Mutating an antibody Fv against a YbaB/EbfC family protein

The starting design is an antibody Fv modelled against a YbaB/EbfC family DNA-binding protein from Mycobacteriales. It sits across a helix and the target's N-terminal segment, mostly through its heavy chain. All structures and binding outcomes here are computational estimates, not measurements.

Target: MTEPAHFAGAAVSRSGLISVETTETGLPLSISVDPSELGRDPEQLARDIVRLCRQAANRAKLMRRAALTEVGVGEDIMKRLGLPTADAVALQEAAEEDEIGYDPGSWLRTAYE

Starting design: VH: QVQLVQSGAEVKKPGSSVKVSCKASGGTGPVSTDSWVRQAPGQGLEWMGWIVPSEGLINYAQKFQGRVIITADESSNTAYMELNSLKSEDTAVYYCAKKEVSVTLIGGSITLASRDIWGQGTMVTVSS VL: DIVLTQTPLSLPVSLGDQASISCRSSQSLVHSDGNTFFHWYLQKPGQSPKLLIYKVSNRASGVPDRFSGSGSGTDFTLKISRVEAEDLGVYFCSQRGGMGRTTFGAGTKLELK

Predicted complex (target, then binder):
Amino acid sequence: MTEPAHFAGAAVSRSGLISVETTETGLPLSISVDPSELGRDPEQLARDIVRLCRQAANRAKLMRRAALTEVGVGEDIMKRLGLPTADAVALQEAAEEDEIGYDPGSWLRTAYE
Amino acid sequence: QVQLVQSGAEVKKPGSSVKVSCKASGGTGPVSTDSWVRQAPGQGLEWMGWIVPSEGLINYAQKFQGRVIITADESSNTAYMELNSLKSEDTAVYYCAKKEVSVTLIGGSITLASRDIWGQGTMVTVSS
Amino acid sequence: DIVLTQTPLSLPVSLGDQASISCRSSQSLVHSDGNTFFHWYLQKPGQSPKLLIYKVSNRASGVPDRFSGSGSGTDFTLKISRVEAEDLGVYFCSQRGGMGRTTFGAGTKLELK
Repeated sequence: MTEPAHFAGAAVSRSGLISVETTETGLPLSISVDPSELGRDPEQLARDIVRLCRQAANRAKLMRRAALTEVGVGEDIMKRLGLPTADAVALQEAAEEDEIGYDPGSWLRTAYE
Repeated sequence: QVQLVQSGAEVKKPGSSVKVSCKASGGTGPVSTDSWVRQAPGQGLEWMGWIVPSEGLINYAQKFQGRVIITADESSNTAYMELNSLKSEDTAVYYCAKKEVSVTLIGGSITLASRDIWGQGTMVTVSS
Repeated sequence: DIVLTQTPLSLPVSLGDQASISCRSSQSLVHSDGNTFFHWYLQKPGQSPKLLIYKVSNRASGVPDRFSGSGSGTDFTLKISRVEAEDLGVYFCSQRGGMGRTTFGAGTKLELK
């Protein structure tokens, strides 16, 4: 049985003091919190970490979608694989930005070797 | 540097089958396709199908549906194309081609790097 | 299936000439994400095909700047500003549709007069 490709996504808080890496499903691979964040309200810190993990997971899915598009996989198959579109992720990140202020990055670039 | 090395030339009788291998040397990105393209003597290129091994996805050209089987063994970096019920018009050079993609996420931006690599070709001759 | 029609099928030249090869698609090759998966390959005598131009106008690594690709939608052109001996061979256009099915043009043989 062939296992699907796995990408790790990443997200960083606006301050740069919290960073996460996750799998496509949101399983944390690493979480880094600057000691200065430990003085915050724990509930707020936890919410930030959950938000960043969700963002990282969605970015990992976009990485896989981009790779599959490049090699020739059609959109019907990507929908079946549960891969969100760039537009859907941008909308979700914009909604989260309204909650806490977030500066979304730019989208896809392609280079051939 | 990635190279694709194909199995050697074959002479086959009509009605038999052939299985051509294509081994990749060197590292590959997390996603790739292994495509098979043939070229009859003096003719153009004809796509037969591809496999995306990481996803278990296979796509065959309609002309070859039912006669071609494309597989891959990720542990050995080798793709295979088997063509059944051979006829004289199947005499051709058979190429494997790999497109591989590596993906980097930097600051919320996705960057792709892609390679298009072809094997040396395998001559398959079908004659009585 | 998407049909690619190349013209001319044979292009005799002298070294130093400008050469132009056309490829027309039976339907638009622009995908919903804005990509156009249209490529040019060169097959030199006794060799396998090699990618020359990808996604309409981008030169593959190591391809001299005398090669240029252009076009949009259904009509595409490859130009060689000054033909050199190593440019001789058969040029194929190719496309990959949204279902991932590749087709090739019939080829244009660039040969000496």

Numbering is sequential along each chain. Binder residues are marked heavy or light, and all others belong to the target.

Heavy V31, V101, V103, L105 and I110 cover a mostly nonpolar surface that includes F7, M63, A67 and V71. Salt bridges join heavy E55 to R64 and light K55 to E70. Each step is compared with the reference, the best design so far, which begins as this one.

1. Q: Heavy G56 grazes T2, heavy G108 has no stable contact, and light D33 grazes T69. What comes of G to S at heavy position 56, G to I at heavy 108 and D to H at light 33?
A: Predicted binding is unchanged, and the reference stays. The pose shifts, and heavy I108 meets L62 and A90, while heavy V101 leaves V71 and heavy I110 leaves M63. Nonpolar gains and losses may cancel.

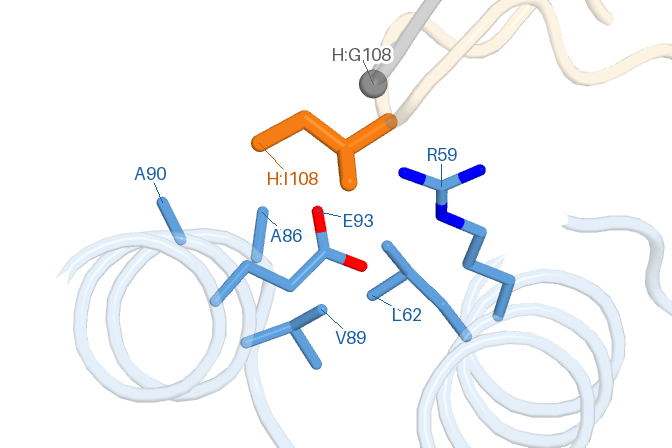
G to I at heavy 108 near L62 and A90, with the old binder overlaid on the new pose, the old residue gray, the new orange and the target blue. Here and below, any dashes link polar atoms that lie close in one sampled model; the discussion ignores those that don't recur across predictions.

2. Q: Heavy E55 pairs with R64 and touches L68, heavy L105 covers G9, A10 and M63, and light F37 rests on T69. What about E to W at heavy 55, L to I at heavy 105 and F to N at light 37?
A: Computed binding goes down sharply, and the mutations are dropped. No reliable pose emerges, so contacts cannot explain the result, though removing the salt bridge's acid is one suspect.

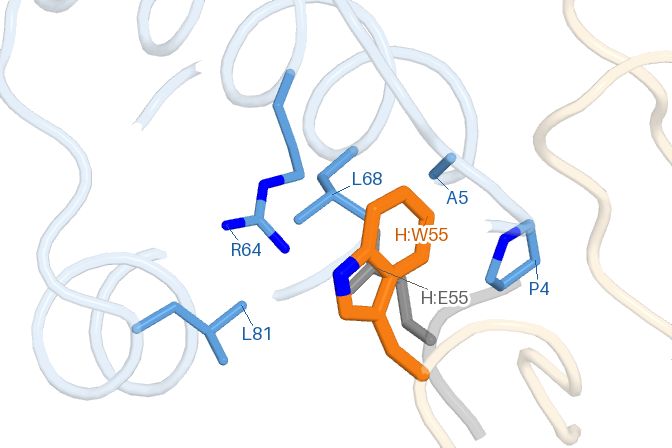
E to W at heavy 55, with R64 and L68.

3. Q: Heavy L105 lies against G9, A10 and M63. How does L to Q at heavy 105 fare alone?
A: It is predicted to be neutral and is not kept. Glutamine still touches A10 and M63, and its hydrogen bond to the A10 backbone may offset the lost G9 contact.

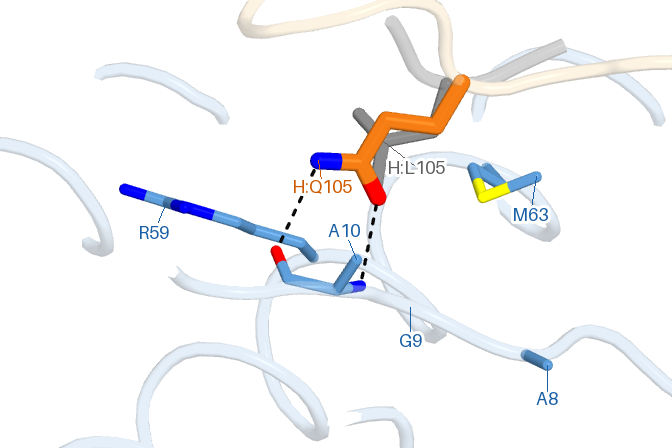
L to Q at heavy 105, with G9, A10 and M63.

4. Q: Heavy V103 sits among F7, M63 and A67. What does V to M at heavy 103 do?
A: The modelled interaction gets weaker, so valine stays. Methionine has the same partners, but heavy I110 loses L62. The longer side chain may displace part of CDR-H3.

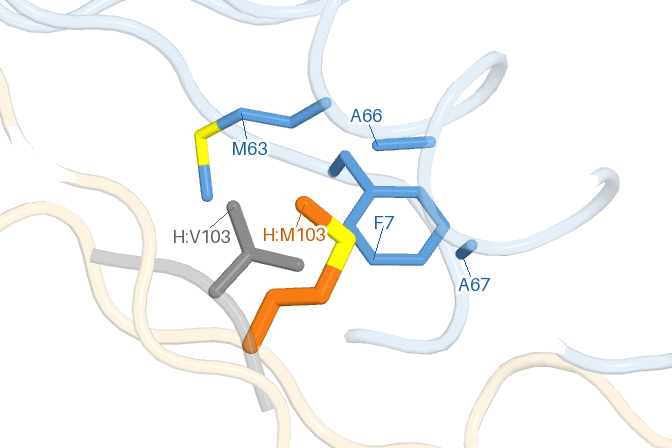
V to M at heavy 103, with F7, M63 and A67.

5. Q: Heavy L57 touches V73 and I77, heavy V103 touches F7, M63 and A67, and heavy R115 has no lasting partner. What follows L to I at heavy 57, V to A at heavy 103 and R to P at heavy 115?
A: The design ranks lower and is set aside. In a shifted pose, heavy I57 trades V73 for L81, and heavy A103 and P115 make no stable contact. Lost packing or proline's constraint on the loop could be responsible.

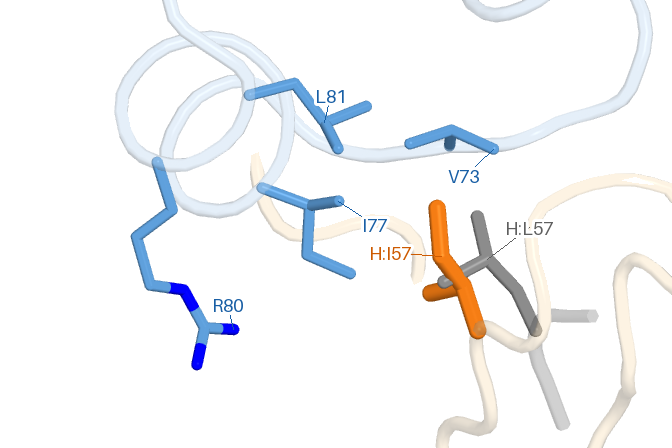
L to I at heavy 57, with V73, I77 and L81.

6. Q: Heavy S54 skims T2 through A5, heavy G108 is unengaged, and light R96 hydrogen-bonds to the T69 backbone and touches G72. What about S to N at heavy 54, G to A at heavy 108 and R to Y at light 96?
A: Computed binding holds level, leaving the reference in place. Light Y96 bonds to the E70 backbone and lies along E70, V71 and G72, perhaps an even exchange. Both new heavy residues only brush the target.

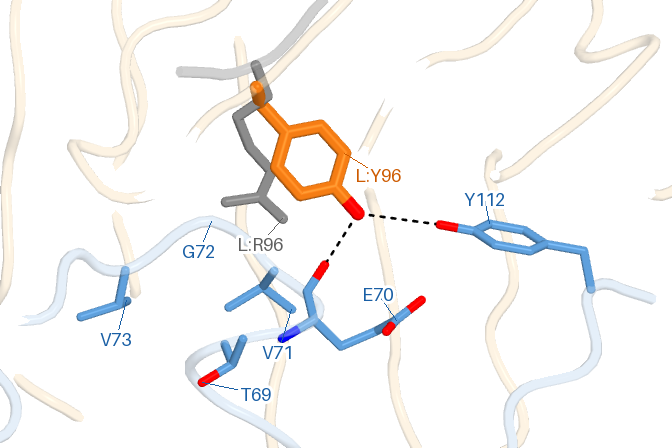
R to Y at light 96, with T69, E70, V71 and G72.

7. Q: Heavy P30 touches F7, heavy L105 covers G9, A10 and M63, and heavy S114 grazes E70. What happens with P to W at heavy 30, L to F at heavy 105 and S to F at heavy 114?
A: Predicted binding is reduced, and none is kept. Heavy W30 retains F7, and heavy F114 meets E70 and Y112, with backbone hydrogen bonds to A111 and E113. However, heavy F105 disengages and heavy V103 loses F7, which may outweigh those gains.

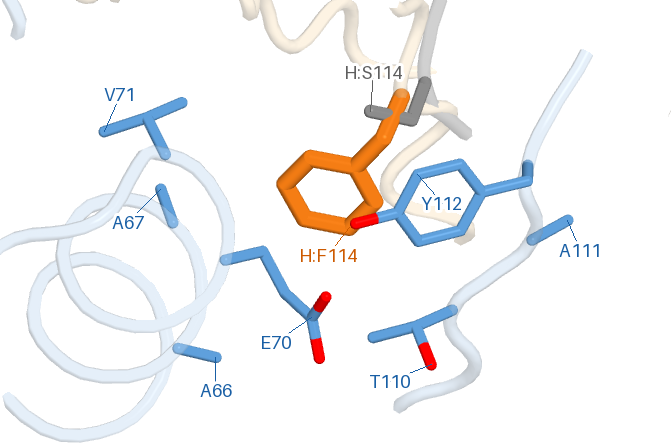
S to F at heavy 114, with E70, A111 and Y112.

8. Q: Heavy L112 rests on A66 and E70. What does L to V at heavy 112 do?
A: Computed binding goes up, and this becomes the reference. Valine touches only E70, but heavy S114 now hydrogen-bonds to E70 and light R96 reaches V71. The shorter side chain probably lets its neighbours settle against the helix.

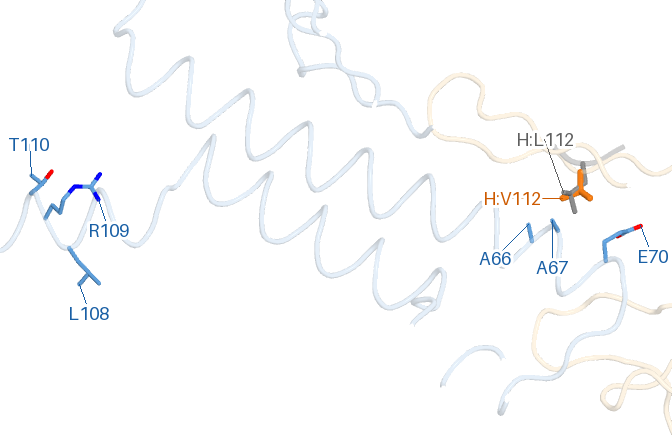
L to V at heavy 112, with A66 and E70.

9. Q: Heavy T28 and G29 have no stable contacts, while heavy T33 touches V71. What comes of T to S at heavy 28, G to A at heavy 29 and T to V at heavy 33?
A: Predicted binding is improved, and all three enter the reference. Their contacts are unchanged and offer no explanation. Valine swaps a hydroxyl for a methyl, which may suit nonpolar V71, and alanine may stiffen the loop, but neither effect is isolated.

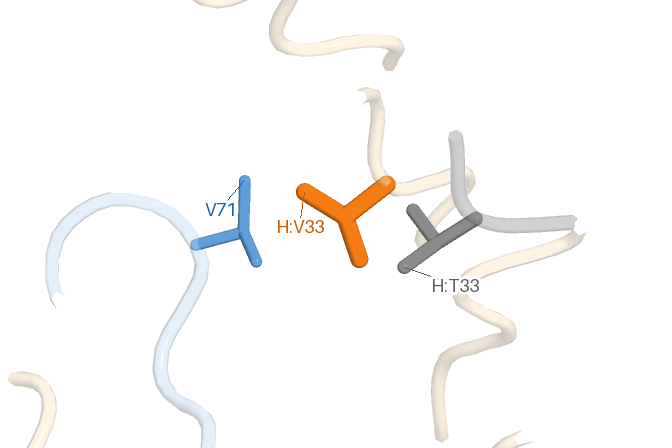
T to V at heavy 33, with V71.

10. Q: Heavy L57 leans on V73 and I77. How does L to I at heavy 57 fare alone?
A: It ranks about the same, so leucine stays. Isoleucine keeps both partners, while heavy W50 gains G72 and heavy V31 loses L68. This nonpolar patch seems to accept either isomer.

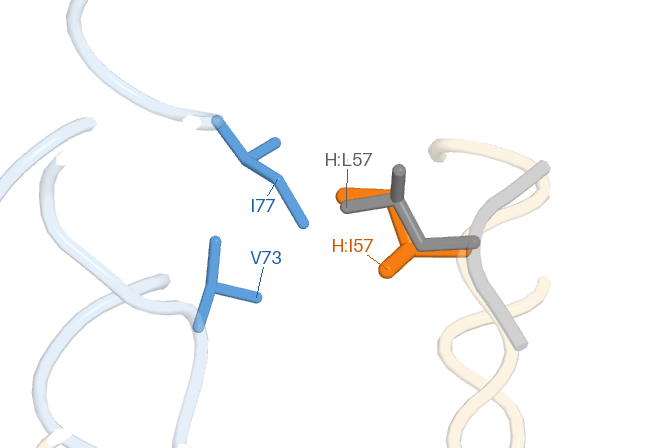
L to I at heavy 57, with V73 and I77.

11. Q: Heavy V31 now contacts F7, A67, L68 and V71. What about V to P at heavy 31?
A: The mutation is predicted to be deleterious and is dropped. Proline misses V71, and heavy P30 loses F7. Despite gains elsewhere, consecutive prolines may hold CDR-H1 in a less complementary shape.

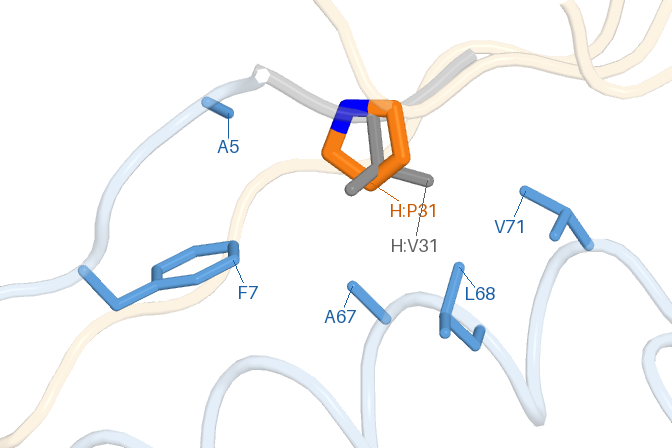
V to P at heavy 31, with F7, A67, L68 and V71.

12. Q: Heavy V31 contacts F7, A67, L68 and V71, heavy L105 covers G9, A10, R59 and M63, and heavy I110 touches L62 and M63. What follows V to M at heavy 31, L to D at heavy 105 and I to S at heavy 110?
A: The modelled interaction gets weaker, and the reference stands. Heavy M31 keeps valine's partners, but heavy D105 and S110 only graze the target. Short polar side chains probably cover L62 and M63 poorly.

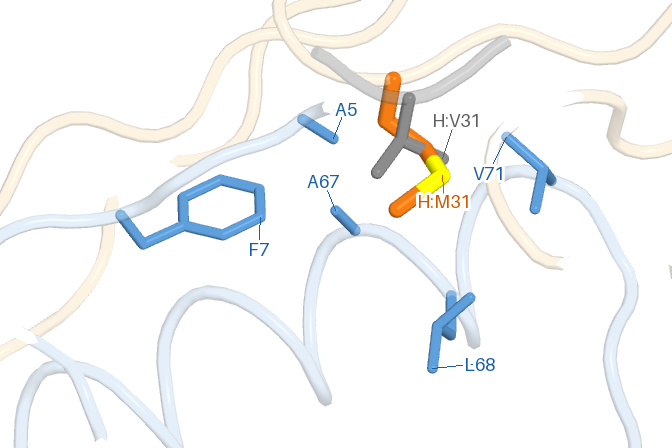
V to M at heavy 31, with F7, A67, L68 and V71.

13. Q: Heavy D34 has no stable contact, heavy L57 touches V73 and I77, and heavy V103 touches F7, M63 and A67. What about D to F at heavy 34, L to I at heavy 57 and V to A at heavy 103?
A: Predicted binding is unchanged, and nothing carries forward. The pose shifts, with heavy F34 unengaged, heavy I57 keeping both partners and heavy A103 retaining only M63. Alanine thus seems tolerable in some settings, perhaps offset here by heavy P30 meeting A5 and heavy W50 meeting G72.

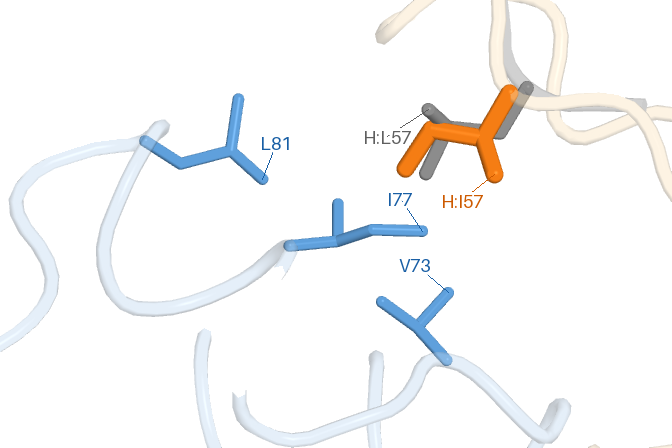
L to I at heavy 57, with V73, I77 and L81.

14. Q: Heavy S32 grazes V71, heavy E55 pairs with R64 and touches L68, and light R96 bonds to the E70 backbone beside V71 and G72. What comes of S to Y at heavy 32, E to I at heavy 55 and R to W at light 96?
A: Computed binding goes down, so the set is discarded. The pose moves, heavy I55 touches L68 and L81, and heavy Y32 and light W96 find no stable partner. Losing the salt bridge and hydrogen bond plausibly contributes, as may heavy L57 leaving V73 and I77.

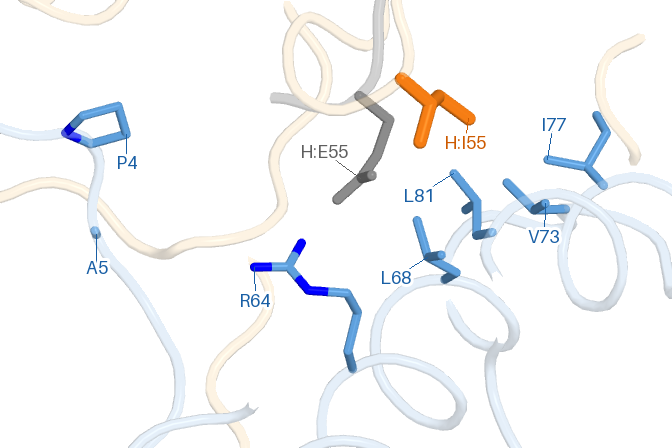
E to I at heavy 55, with R64, L68 and L81.

15. Q: Heavy S28 is unengaged, heavy E55 contacts R64 and L68, and heavy V112 touches E70. What happens with S to T at heavy 28, E to D at heavy 55 and V to L at heavy 112?
A: This design ranks lower and is not kept. Heavy T28 brushes A5, and heavy D55 preserves the salt bridge. Heavy L112 moves to A66, and heavy S114 loses its hydrogen bond to E70. That mirrors step 8 and suggests leucine bears part of the cost.

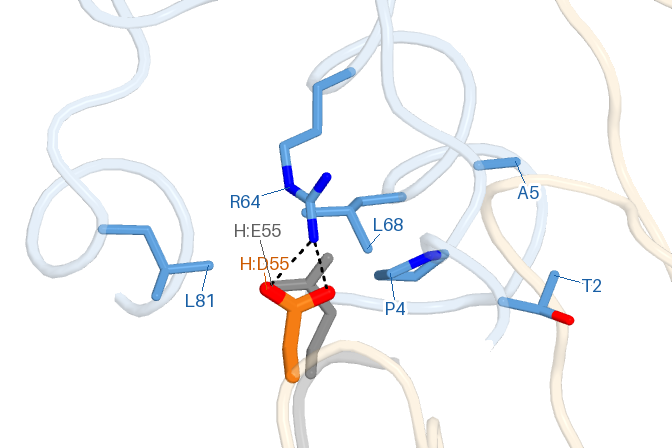
E to D at heavy 55, with R64 and L68.

The best design is the reference from step 9, carrying heavy S28, A29, V33 and V112. It ranks higher than the start, and its interface is predicted with moderate confidence.

Final design: VH: QVQLVQSGAEVKKPGSSVKVSCKASGGSAPVSVDSWVRQAPGQGLEWMGWIVPSEGLINYAQKFQGRVIITADESSNTAYMELNSLKSEDTAVYYCAKKEVSVTLIGGSITVASRDIWGQGTMVTVSS VL: DIVLTQTPLSLPVSLGDQASISCRSSQSLVHSDGNTFFHWYLQKPGQSPKLLIYKVSNRASGVPDRFSGSGSGTDFTLKISRVEAEDLGVYFCSQRGGMGRTTFGAGTKLELK

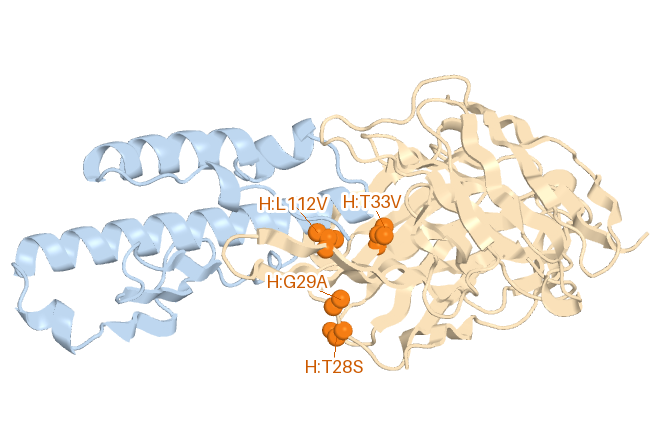
The final complex, with the target pale blue, the binder pale orange and side chains that differ from the start as orange spheres.

What does this target want from a binder? The predictions favor compact aliphatic side chains against F7, A67 and V71, with valine at heavy 31, 33 and 103. Proline at heavy 31 and methionine at heavy 103 each reduce predicted binding. The clearest single gain is valine over leucine at heavy 112, beside a polar network in which heavy S114, light K55 and light R96 engage E70.

The predictions also favor keeping glutamate at heavy 55 opposite R64 and nonpolar cover over L62 and M63 from heavy 105 and 110, though that evidence comes from combined mutations. Heavy 57 accepts leucine or isoleucine, and heavy 105 tolerates glutamine. Added aromatic bulk is best avoided as a route to more contact, since no step that introduces it ranks higher.